The target is a gp53-like domain-containing protein from Bacteroides, with the sequence: SSLGTKAAQIKEQNLGQNGYRKYEDGLLIQWGYMSPNSMNSTTGEQNVFLSTSFYNDTYTVITTVISSHTLPIVKEIVKKYTSYFITKSIQYGTIAGESYGWFAIDKWKL

The starting antibody Fv, numbered sequentially along each chain, is: VH: QVQLKESGPGLVAPSQSLSITCTVSGFSLTRYAVHWVRQPPGKGLEWLGVIDNNGDTDYNSALMSRLSINRDNSKSQVFLKLNSLQTDDTAIYYCARFTPLRNKQEHYWGQGTLVTVSA VL: DIQMTQSPASLSASVGETVTITCRASENIFDYLAWYQHKQGKSPQLLVYNAKNLAEGVPSRFSGSGSGTQFSLKINSLQPEDFGSYYCQHYSKFPLTFGGGTKLEIK

Backbone model:
Amino acid sequence: SSLGTKAAQIKEQNLGQNGYRKYEDGLLIQWGYMSPNSMNSTTGEQNVFLSTSFYNDTYTVITTVISSHTLPIVKEIVKKYTSYFITKSIQYGTIAGESYGWFAIDKWKL
Amino acid sequence: QVQLKESGPGLVAPSQSLSITCTVSGFSLTRYAVHWVRQPPGKGLEWLGVIDNNGDTDYNSALMSRLSINRDNSKSQVFLKLNSLQTDDTAIYYCARFTPLRNKQEHYWGQGTLVTVSA
Amino acid sequence: DIQMTQSPASLSASVGETVTITCRASENIFDYLAWYQHKQGKSPQLLVYNAKNLAEGVPSRFSGSGSGTQFSLKINSLQPEDFGSYYCQHYSKFPLTFGGGTKLEIK
């Protein structure tokens, strides 16, 4: 079919709680779950290690906080690297620890 | 294939400056950080500093007043400069790429280059 | 900066013995700790990462343990090729620091 688009073939994947799917055309999606157990209690910063590297640091990260608090908690992205990124937990300018999910998308190759 | 190779002066006089070049291949400096580590004779390993994929640096606190790390991305080279040399700066100097991941660590080291600081 | 205190500084043991090297961090580094083997004339080689995970190709007689501030490297059934120096290193934050090292001599 001249109008059909072939689905990109999966190069490799791990579909666990902290997983990823790498496509042959270069697309990479990753996801994970973080507890505050490794959060720095002084700065609110936490390293989030990827399962596999993106091509560079231009990937987009979305975080989702699950909170029972009456005040909102934000997971700010402080910095990104090819193999990990750093979050900072903020509640009205103070440090707050909550668990969160995260999702990231970009390329593993050009 | 990822490779790193150090090139240095061998022998340098005290009070002079040391310049070491790390030439990398198999990856772009705009994608990965490069670290410097040294080992003085008969002593342990000492981390010197890092230049990240954005060109930002962090240094060993005891050496930061004398130390700078720069790069030339188009030549795939990272430069270590250490000023005001003392004889205890004699060491084997390594450049390395450390890529931490959730379930593995990708480590690549250069072969090392000996620098002797002697009158 | 995070200080890594490694002990013992030197250790002499016979082939077949089991040895343990310890490392203490001056603050919580969680499990962000690596162990290296360094033989003279060669580049350092990673043995253990994330405190407990063996690097690829490392014999199962090596094992790491610990979290937080207290860590150990254990070598079971020591072999002649295991002599050399061993270092812990944290990677919790910059600057990175190594422990002072342990020289393992086979007696």

All structures and outcomes described here are computed predictions that have not been verified by measurement.

The first mutant changes VH Asn53 to Val in CDR-H2, where the asparagine hydrogen-bonds to target Asp57. The substitution is predicted to render the binder far less potent, and the starting design remains the baseline. No reliable bound structure emerges, but valine cannot donate a side-chain hydrogen bond and would probably leave the carboxylate facing a nonpolar group.

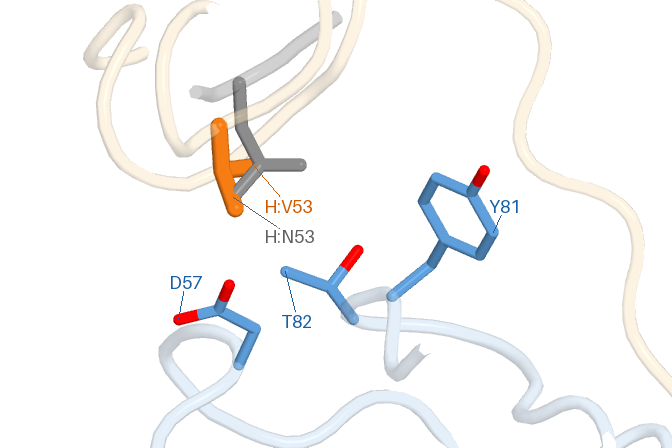
VH Asn53 to Val near target Asp57, Tyr81 and Thr82, with the old side chain in gray, the new one in orange and target residues in blue. Only one of the repeated predictions is pictured each time, with dashes for its possible hydrogen bonds; only those that persist from model to model count as bonds in the text.

The second mutant combines VH Asp52 to Glu with VH Gln105 to Tyr. Asp52 forms a salt bridge with target Lys79 and lies against Tyr81, while Gln105 has no stable contact. This variant is expected to bind on par with the baseline, and it is not retained. Glu52 keeps the Tyr81 contact but trades the salt bridge for a hydrogen bond to target Tyr84. Neighbouring CDR-H2 residues gain contacts as VH Pro100 loses those with target Ser83 and Tyr84, so the changes may cancel.

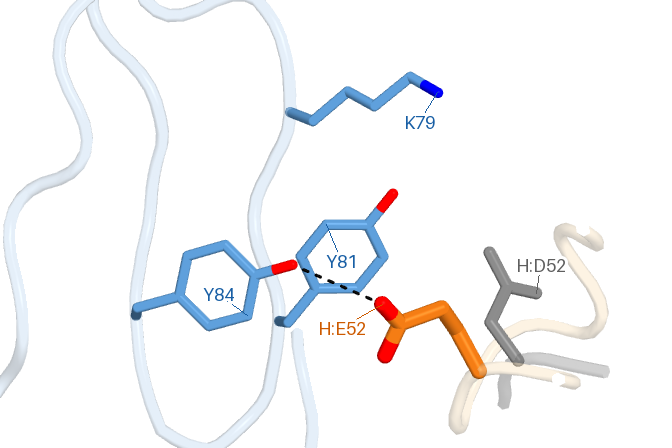
VH Asp52 to Glu, with target Lys79, Tyr81 and Tyr84.

Next, VH Arg102 to Leu in CDR-H3 accompanies VL Ser92 to Tyr in CDR-L3. Arg102 rests on target Asn18 and Phe49 and shares a backbone hydrogen bond with Leu50, whereas Ser92 only grazes target Asn47. In comparison to the baseline, this binder shows a predicted gain in affinity, and both substitutions are carried forward. Leu102 preserves the arginine's contacts, while Tyr92 hydrogen-bonds to target Asn40 and, through its backbone, to Asn47. The longer reach of tyrosine is a plausible explanation, although the two effects are not separated.

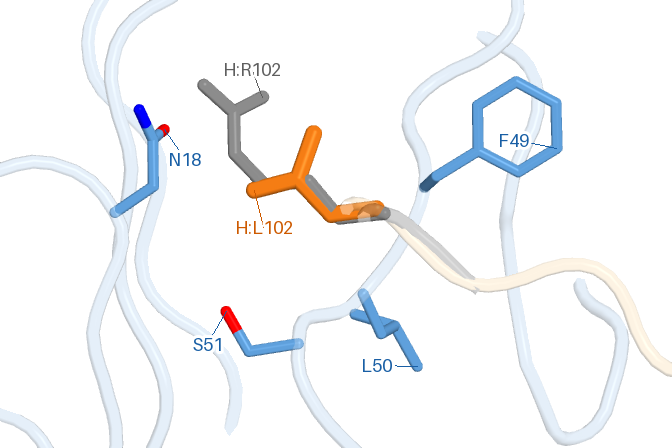
VH Arg102 to Leu, with target Asn18, Phe49, Leu50 and Ser51.

VH Thr99 to Ser is then paired with VL Phe30 to Tyr. Thr99 lightly brushes target Ser53 and Ser83, and Phe30, in CDR-L1, sits against target loop residues Asn37 and Ser38. As modelled, the pair makes the binder much less sticky toward the target and is discarded. The complex cannot be placed reliably. The added hydroxyl might crowd the target loop, or the missing threonine methyl might loosen CDR-H3.

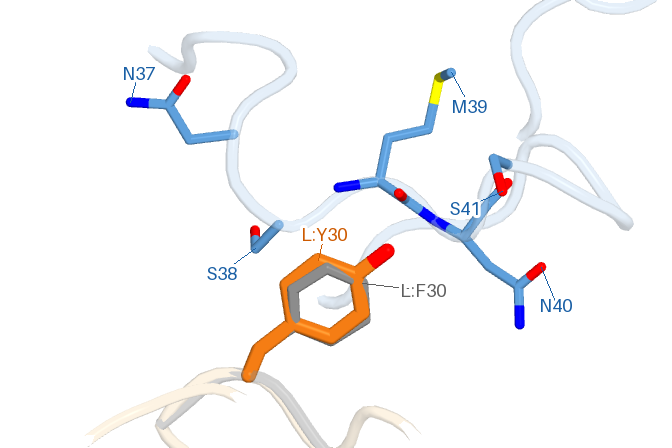
VL Phe30 to Tyr, overlaid on the baseline pose beside target residues Asn37 through Ser41.

The following mutant carries VH Leu102 to Tyr and VL Tyr32 to Ser. Both original residues touch target Phe49, and Leu102 also meets Asn18 and Leu50. The substitutions are expected to render the binder less potent, so the baseline stands. Tyr102 retains the leucine's contacts, but Ser32 no longer reaches Phe49, and VH Leu101 loses its packing against target Leu50. Thinner cover over this hydrophobic patch probably contributes to the loss.

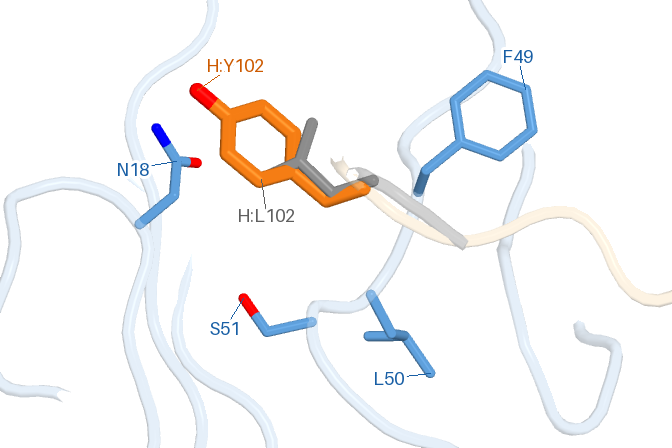
VH Leu102 to Tyr, with target Asn18, Phe49, Leu50 and Ser51.

VL Phe30 to Asp, made alone, replaces the ring lying against target Asn37 and Ser38. This variant is predicted to bind far more weakly than the baseline and is dropped. It yields no dependable pose. A short, charged side chain probably cannot reproduce the ring's packing, and it would be costly to strip of water.

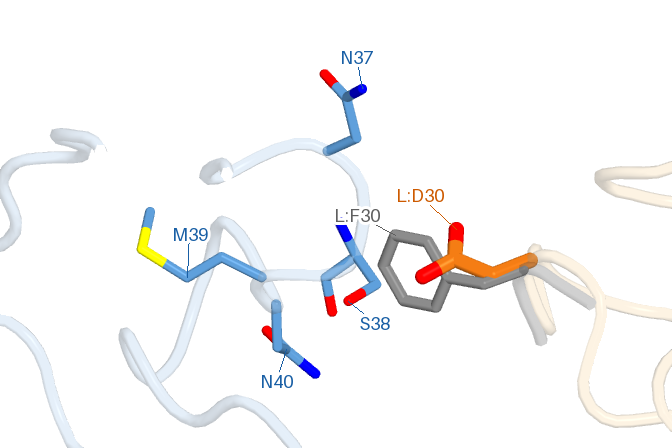
VL Phe30 to Asp, overlaid on the baseline pose beside target residues Asn37 through Asn40.

Two CDR-H3 neighbours then change together, VH Leu101 to Ile and VH Leu102 to Phe. Leu101 nestles among target Leu50, Thr52 and Ser83, while Leu102 contacts Asn18, Phe49 and the Leu50 backbone. Relative to the baseline, the mutant shows a large computed loss of affinity and is set aside. Its binding geometry is unresolved. Branching close to the backbone at 101, or added bulk at 102, could disturb the fit of the loop.

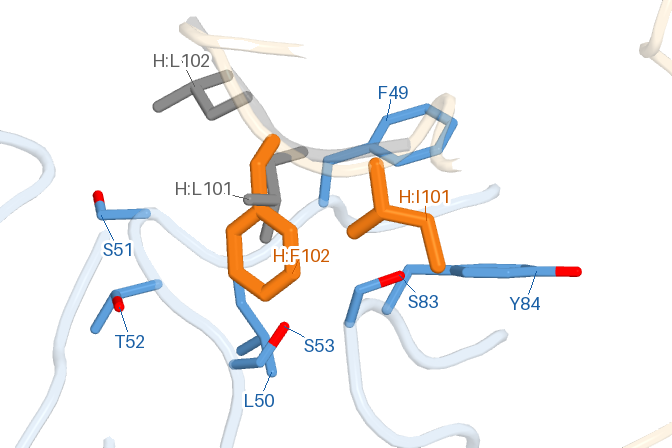
VH Leu101 to Ile and Leu102 to Phe, overlaid on the baseline pose near target Phe49, Leu50, Thr52 and Ser83.

VH Leu101 to Ser comes with VL Tyr32 to Asn, replacing the leucine that touches target Leu50, Thr52 and Ser83 and the ring that touches Phe49. The prediction is a far less sticky binder, and neither substitution is kept. No trustworthy complex is obtained, but both changes put small polar groups where larger side chains supplied packing, which likely leaves too little nonpolar surface buried.

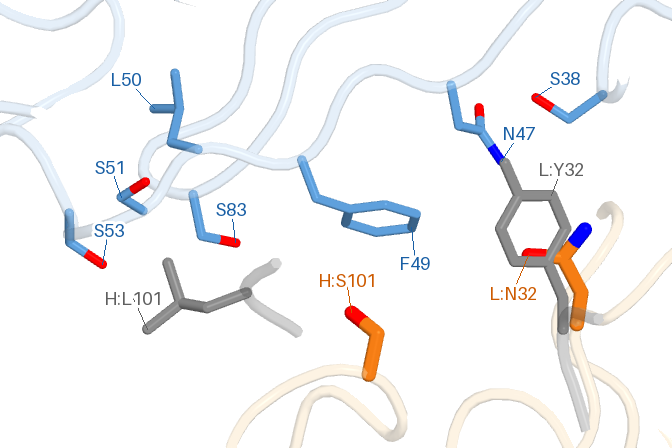
VH Leu101 to Ser and VL Tyr32 to Asn, overlaid on the baseline pose near target Asn47, Phe49, Leu50 and Ser83.

Another mutant joins VH Asn54 to Arg with VH Leu102 to Gly. Asn54 hydrogen-bonds to target Asp57, and Leu102 covers target Asn18 and Phe49. Together they are predicted to render the binder much less potent, leaving the baseline unchanged. Without a credible pose the cause is uncertain. Arginine may be too long for the site despite its complementary charge, while glycine removes side-chain packing and may make the loop too flexible.

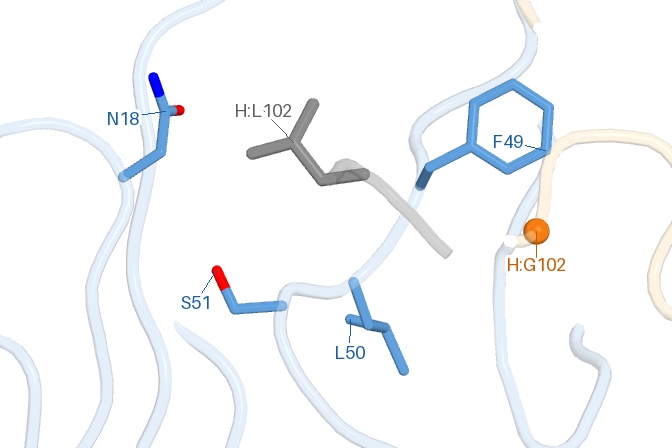
VH Leu102 to Gly, overlaid on the baseline pose near target Asn18, Phe49 and Leu50.

VL Tyr32 to Ile is next combined with VL Lys93 to His. Tyr32 leans on target Phe49, and Lys93 has no persistent contact. This variant is predicted to bind more strongly, and it becomes the baseline. Ile32 still touches Phe49, VL Tyr91 now joins it there, and VL Tyr92 gains packing against target Asn47. A compact hydrophobic residue at 32 may let CDR-L3 settle closer, though His93, which makes no steady contact itself, could act indirectly.

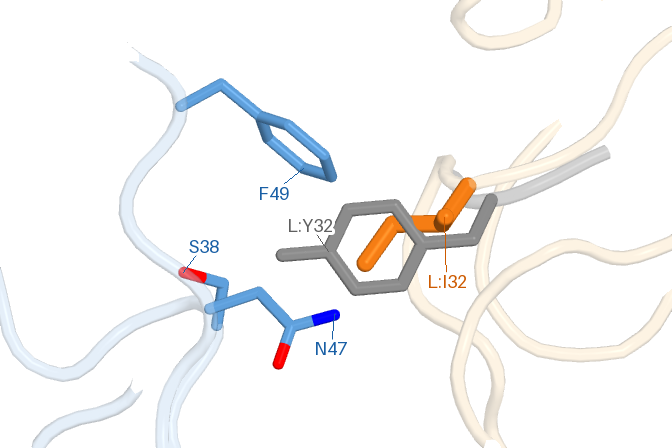
VL Tyr32 to Ile, with target Ser38, Asn47 and Phe49.

VH Pro100 to Phe is introduced alongside VL Phe94 to Thr. Pro100 fits against target Phe49 and Tyr84 with its backbone hydrogen-bonded to Ser83, while Phe94 only skims target Tyr81. Compared with the baseline, the binder shows essentially no change in predicted affinity and is not adopted. Phe100 keeps only the Phe49 contact, and neither Thr94 nor VH Asp52 engages Tyr81 through packing. The larger ring may compensate, but the contacts alone do not explain the tolerance.

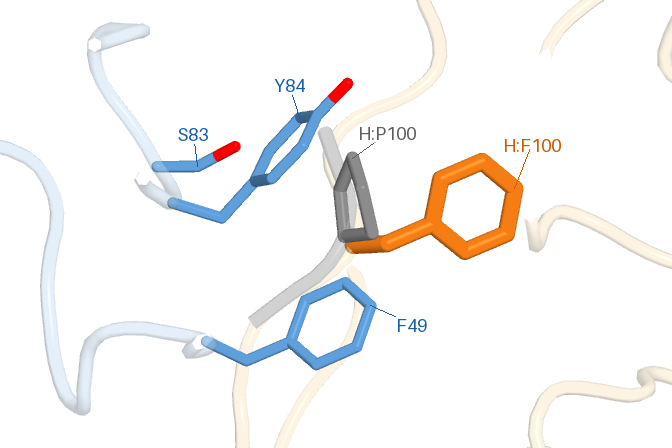
VH Pro100 to Phe, with target Phe49, Ser83 and Tyr84.

The same VH Pro100 to Phe substitution, beside target Phe49, Ser83 and Tyr84, is then paired with VL Pro95 to Thr, at a position without stable target contact. This combination is modelled as less sticky and is rejected. Phe100 holds Phe49 and the Ser83 bond but not Tyr84. VL Phe94 gains packing on target Tyr81, while VL Tyr92 loses its packing on Asn47. These shifts suggest that Pro95 helps to shape CDR-L3.

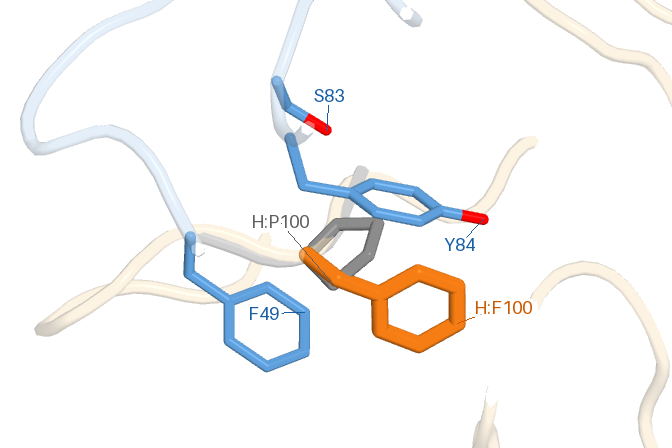
VH Pro100 to Phe in this mutant, shown against target Phe49, Ser83 and Tyr84.

VL Phe30 to Leu and VL Tyr92 to Arg follow. In the current baseline, Phe30 spans target Asn37, Ser38 and Met39, and Tyr92 engages Asn40 and Asn47. The pair is expected to render the binder far less potent and is not kept. Leu30 loses Met39. Arg92 keeps the backbone bond to Asn47 and adds hydrogen bonds to the main chain of Ser38 and Met39, but gives up the Asn40 bond and the Asn47 packing. New polar contacts apparently do not replace what the two rings provide.

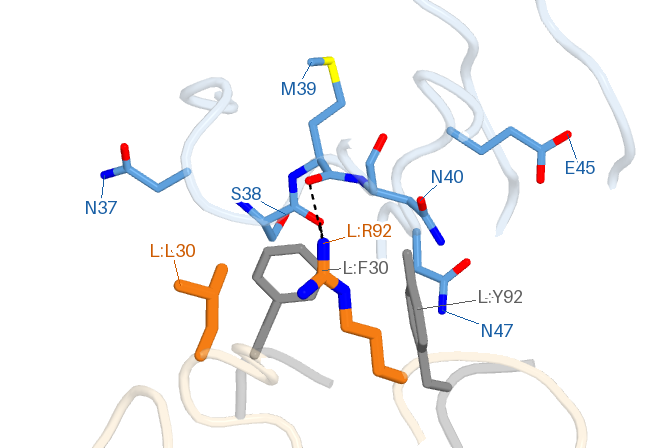
VL Tyr92 to Arg and Phe30 to Leu, with target Asn37 through Asn40, Glu45 and Asn47.

VH Leu101 to Pro is tested with VL Tyr92 to His. The leucine contacts target Leu50, Thr52 and Ser83, and the tyrosine contacts Asn40 and Asn47. The variant is predicted to show much weaker binding than the baseline, which is retained. No convincing bound arrangement is found. Proline may distort the CDR-H3 backbone next to its bond with Leu50, and histidine may fall short of Asn40.

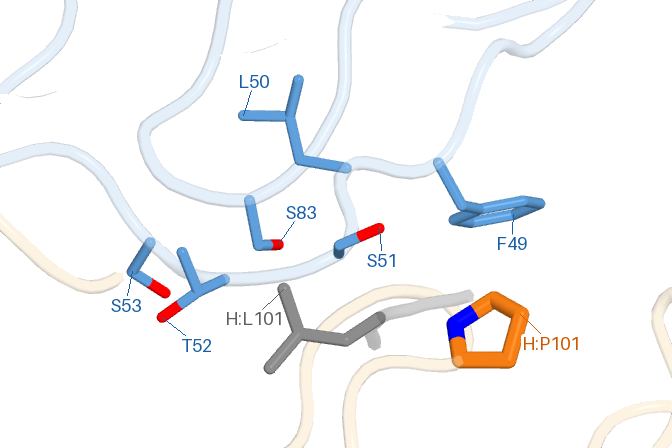
VH Leu101 to Pro, overlaid on the baseline pose near target Phe49 through Ser53 and Ser83.

VH Gln105 to Phe alters a single CDR-H3 residue that has no lasting contact with the target. In comparison to the baseline, this binder shows a computed gain in affinity, and the substitution is carried forward. Phe105 makes no steady contact either, and VH Asp52 loses its packing on target Tyr81, so the contacts do not explain the gain. An indirect effect on loop conformation is possible. The earlier tyrosine here brought no net benefit, but it came with a second substitution.

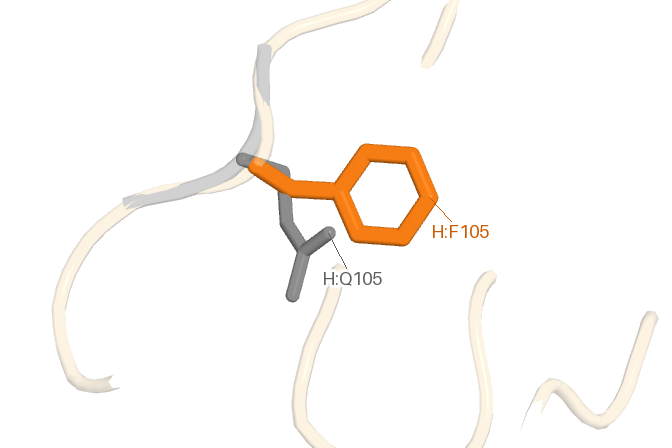
VH Gln105 to Phe, with no target residue near enough to be drawn.

VH Pro100 to Phe now accompanies VH Leu102 to Arg, a return to the starting residue. Pro100 touches target Phe49, Ser83 and Tyr84, and Leu102 touches Asn18, Phe49 and Leu50. The modelled binder is about as sticky as before, so the baseline stays. Both new residues preserve those contacts, although VH Arg31 loses its backbone bond to target Thr82. These positions seem to accept some quite different side chains.

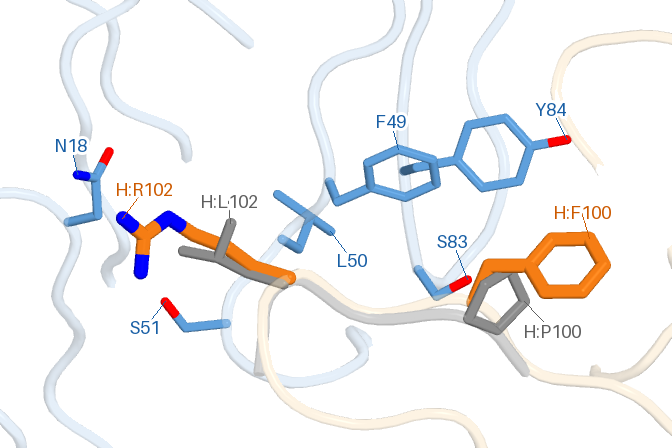
VH Leu102 to Arg and Pro100 to Phe, with target Asn18, Phe49, Leu50, Ser83 and Tyr84.

VH Arg31 to Trp, in CDR-H1, is combined with VH Leu101 to Tyr. Arg31 lies on target Tyr55, hydrogen-bonds to its backbone, and binds Thr82 through its own main chain, while Leu101 meets Leu50, Thr52 and Ser83. The substitutions are predicted to render the binder less potent and are discarded. Trp31 loses the Tyr55 hydrogen bond, and Tyr101 exchanges Leu50 for target Ser53, to which both it and VH Tyr32 hydrogen-bond. The added bonds seem not to repay the losses.

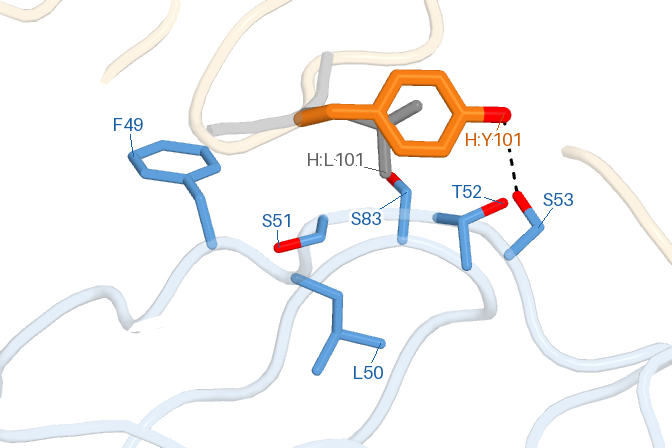
VH Leu101 to Tyr, with target Phe49 through Ser53 and Ser83.

VL Tyr92 to Trp replaces the phenol that hydrogen-bonds to target Asn40 and rests against Asn47. This variant is expected to bind more weakly than the baseline and is not adopted. Trp92 maintains the packing and backbone bond with Asn47 but loses the Asn40 bond, and VL Ile32 loses a contact with Asn47. An aromatic ring alone therefore appears insufficient, with the hydroxyl and smaller size of tyrosine better suited to the site.

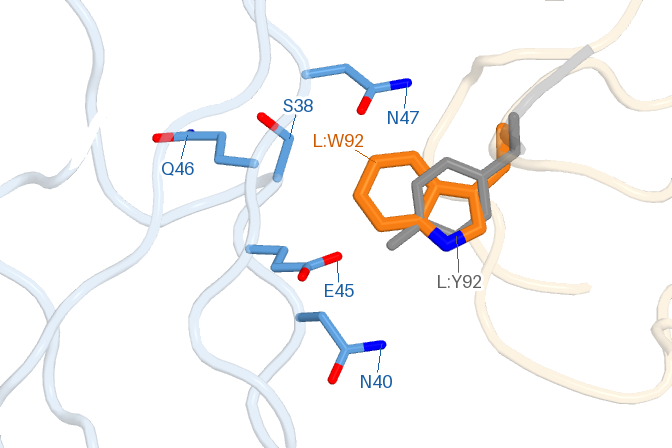
VL Tyr92 to Trp, with target Ser38, Asn40 and Glu45 through Asn47.

The best design overall carries VH Arg102 to Leu and Gln105 to Phe, together with VL Tyr32 to Ile, Ser92 to Tyr and Lys93 to His. It is predicted to bind far better than the starting design, with a confidently modelled interface. Its sequence is: VH: QVQLKESGPGLVAPSQSLSITCTVSGFSLTRYAVHWVRQPPGKGLEWLGVIDNNGDTDYNSALMSRLSINRDNSKSQVFLKLNSLQTDDTAIYYCARFTPLLNKFEHYWGQGTLVTVSA VL: DIQMTQSPASLSASVGETVTITCRASENIFDILAWYQHKQGKSPQLLVYNAKNLAEGVPSRFSGSGSGTQFSLKINSLQPEDFGSYYCQHYYHFPLTFGGGTKLEIK

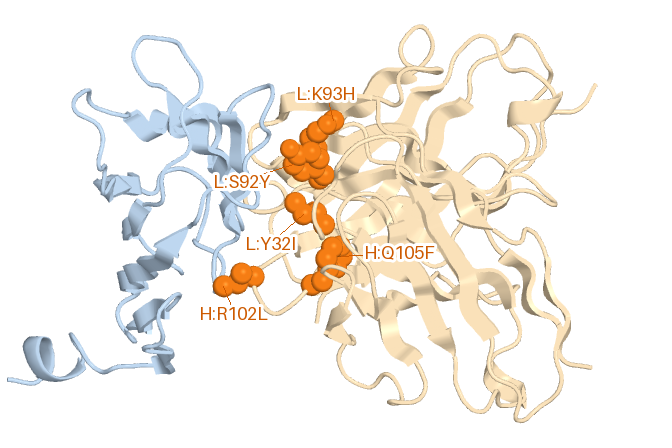
The whole final complex, with the target in pale blue, the binder in pale orange and side chains that differ from the start as orange spheres.

Taken together, the predictions favor a binder that surrounds target Phe49 with nonpolar surface, here from VH Pro100, VH Leu102, VL Ile32 and VL Tyr91, while the CDR-H3 backbone hydrogen-bonds to target Leu50 and Ser83. They favor leucine at VH 101, although its replacements are tested only in pairs, phenylalanine at VL 30 against target Ser38 and Met39, and tyrosine at VL 92 to engage Asn40 and Asn47. The polar side of the site is served by VH Arg31, Asn54 and Asp56, which pair with target Tyr55, Asp57 and Lys79, respectively. Asparagine is preferred to valine at VH 53, even though its bond to Asp57 is absent from the final model, and phenylalanine is preferred to glutamine at VH 105, outside the contact surface.

VH 100 and 102 allow some latitude. The changes to avoid, on this evidence, are small or polar replacements for the packing residues at VH 101 and VL 32, a negative charge at VL 30, removal of the tyrosine at VL 92, and probably proline at VH 101, glycine at VH 102 or loss of VL Pro95.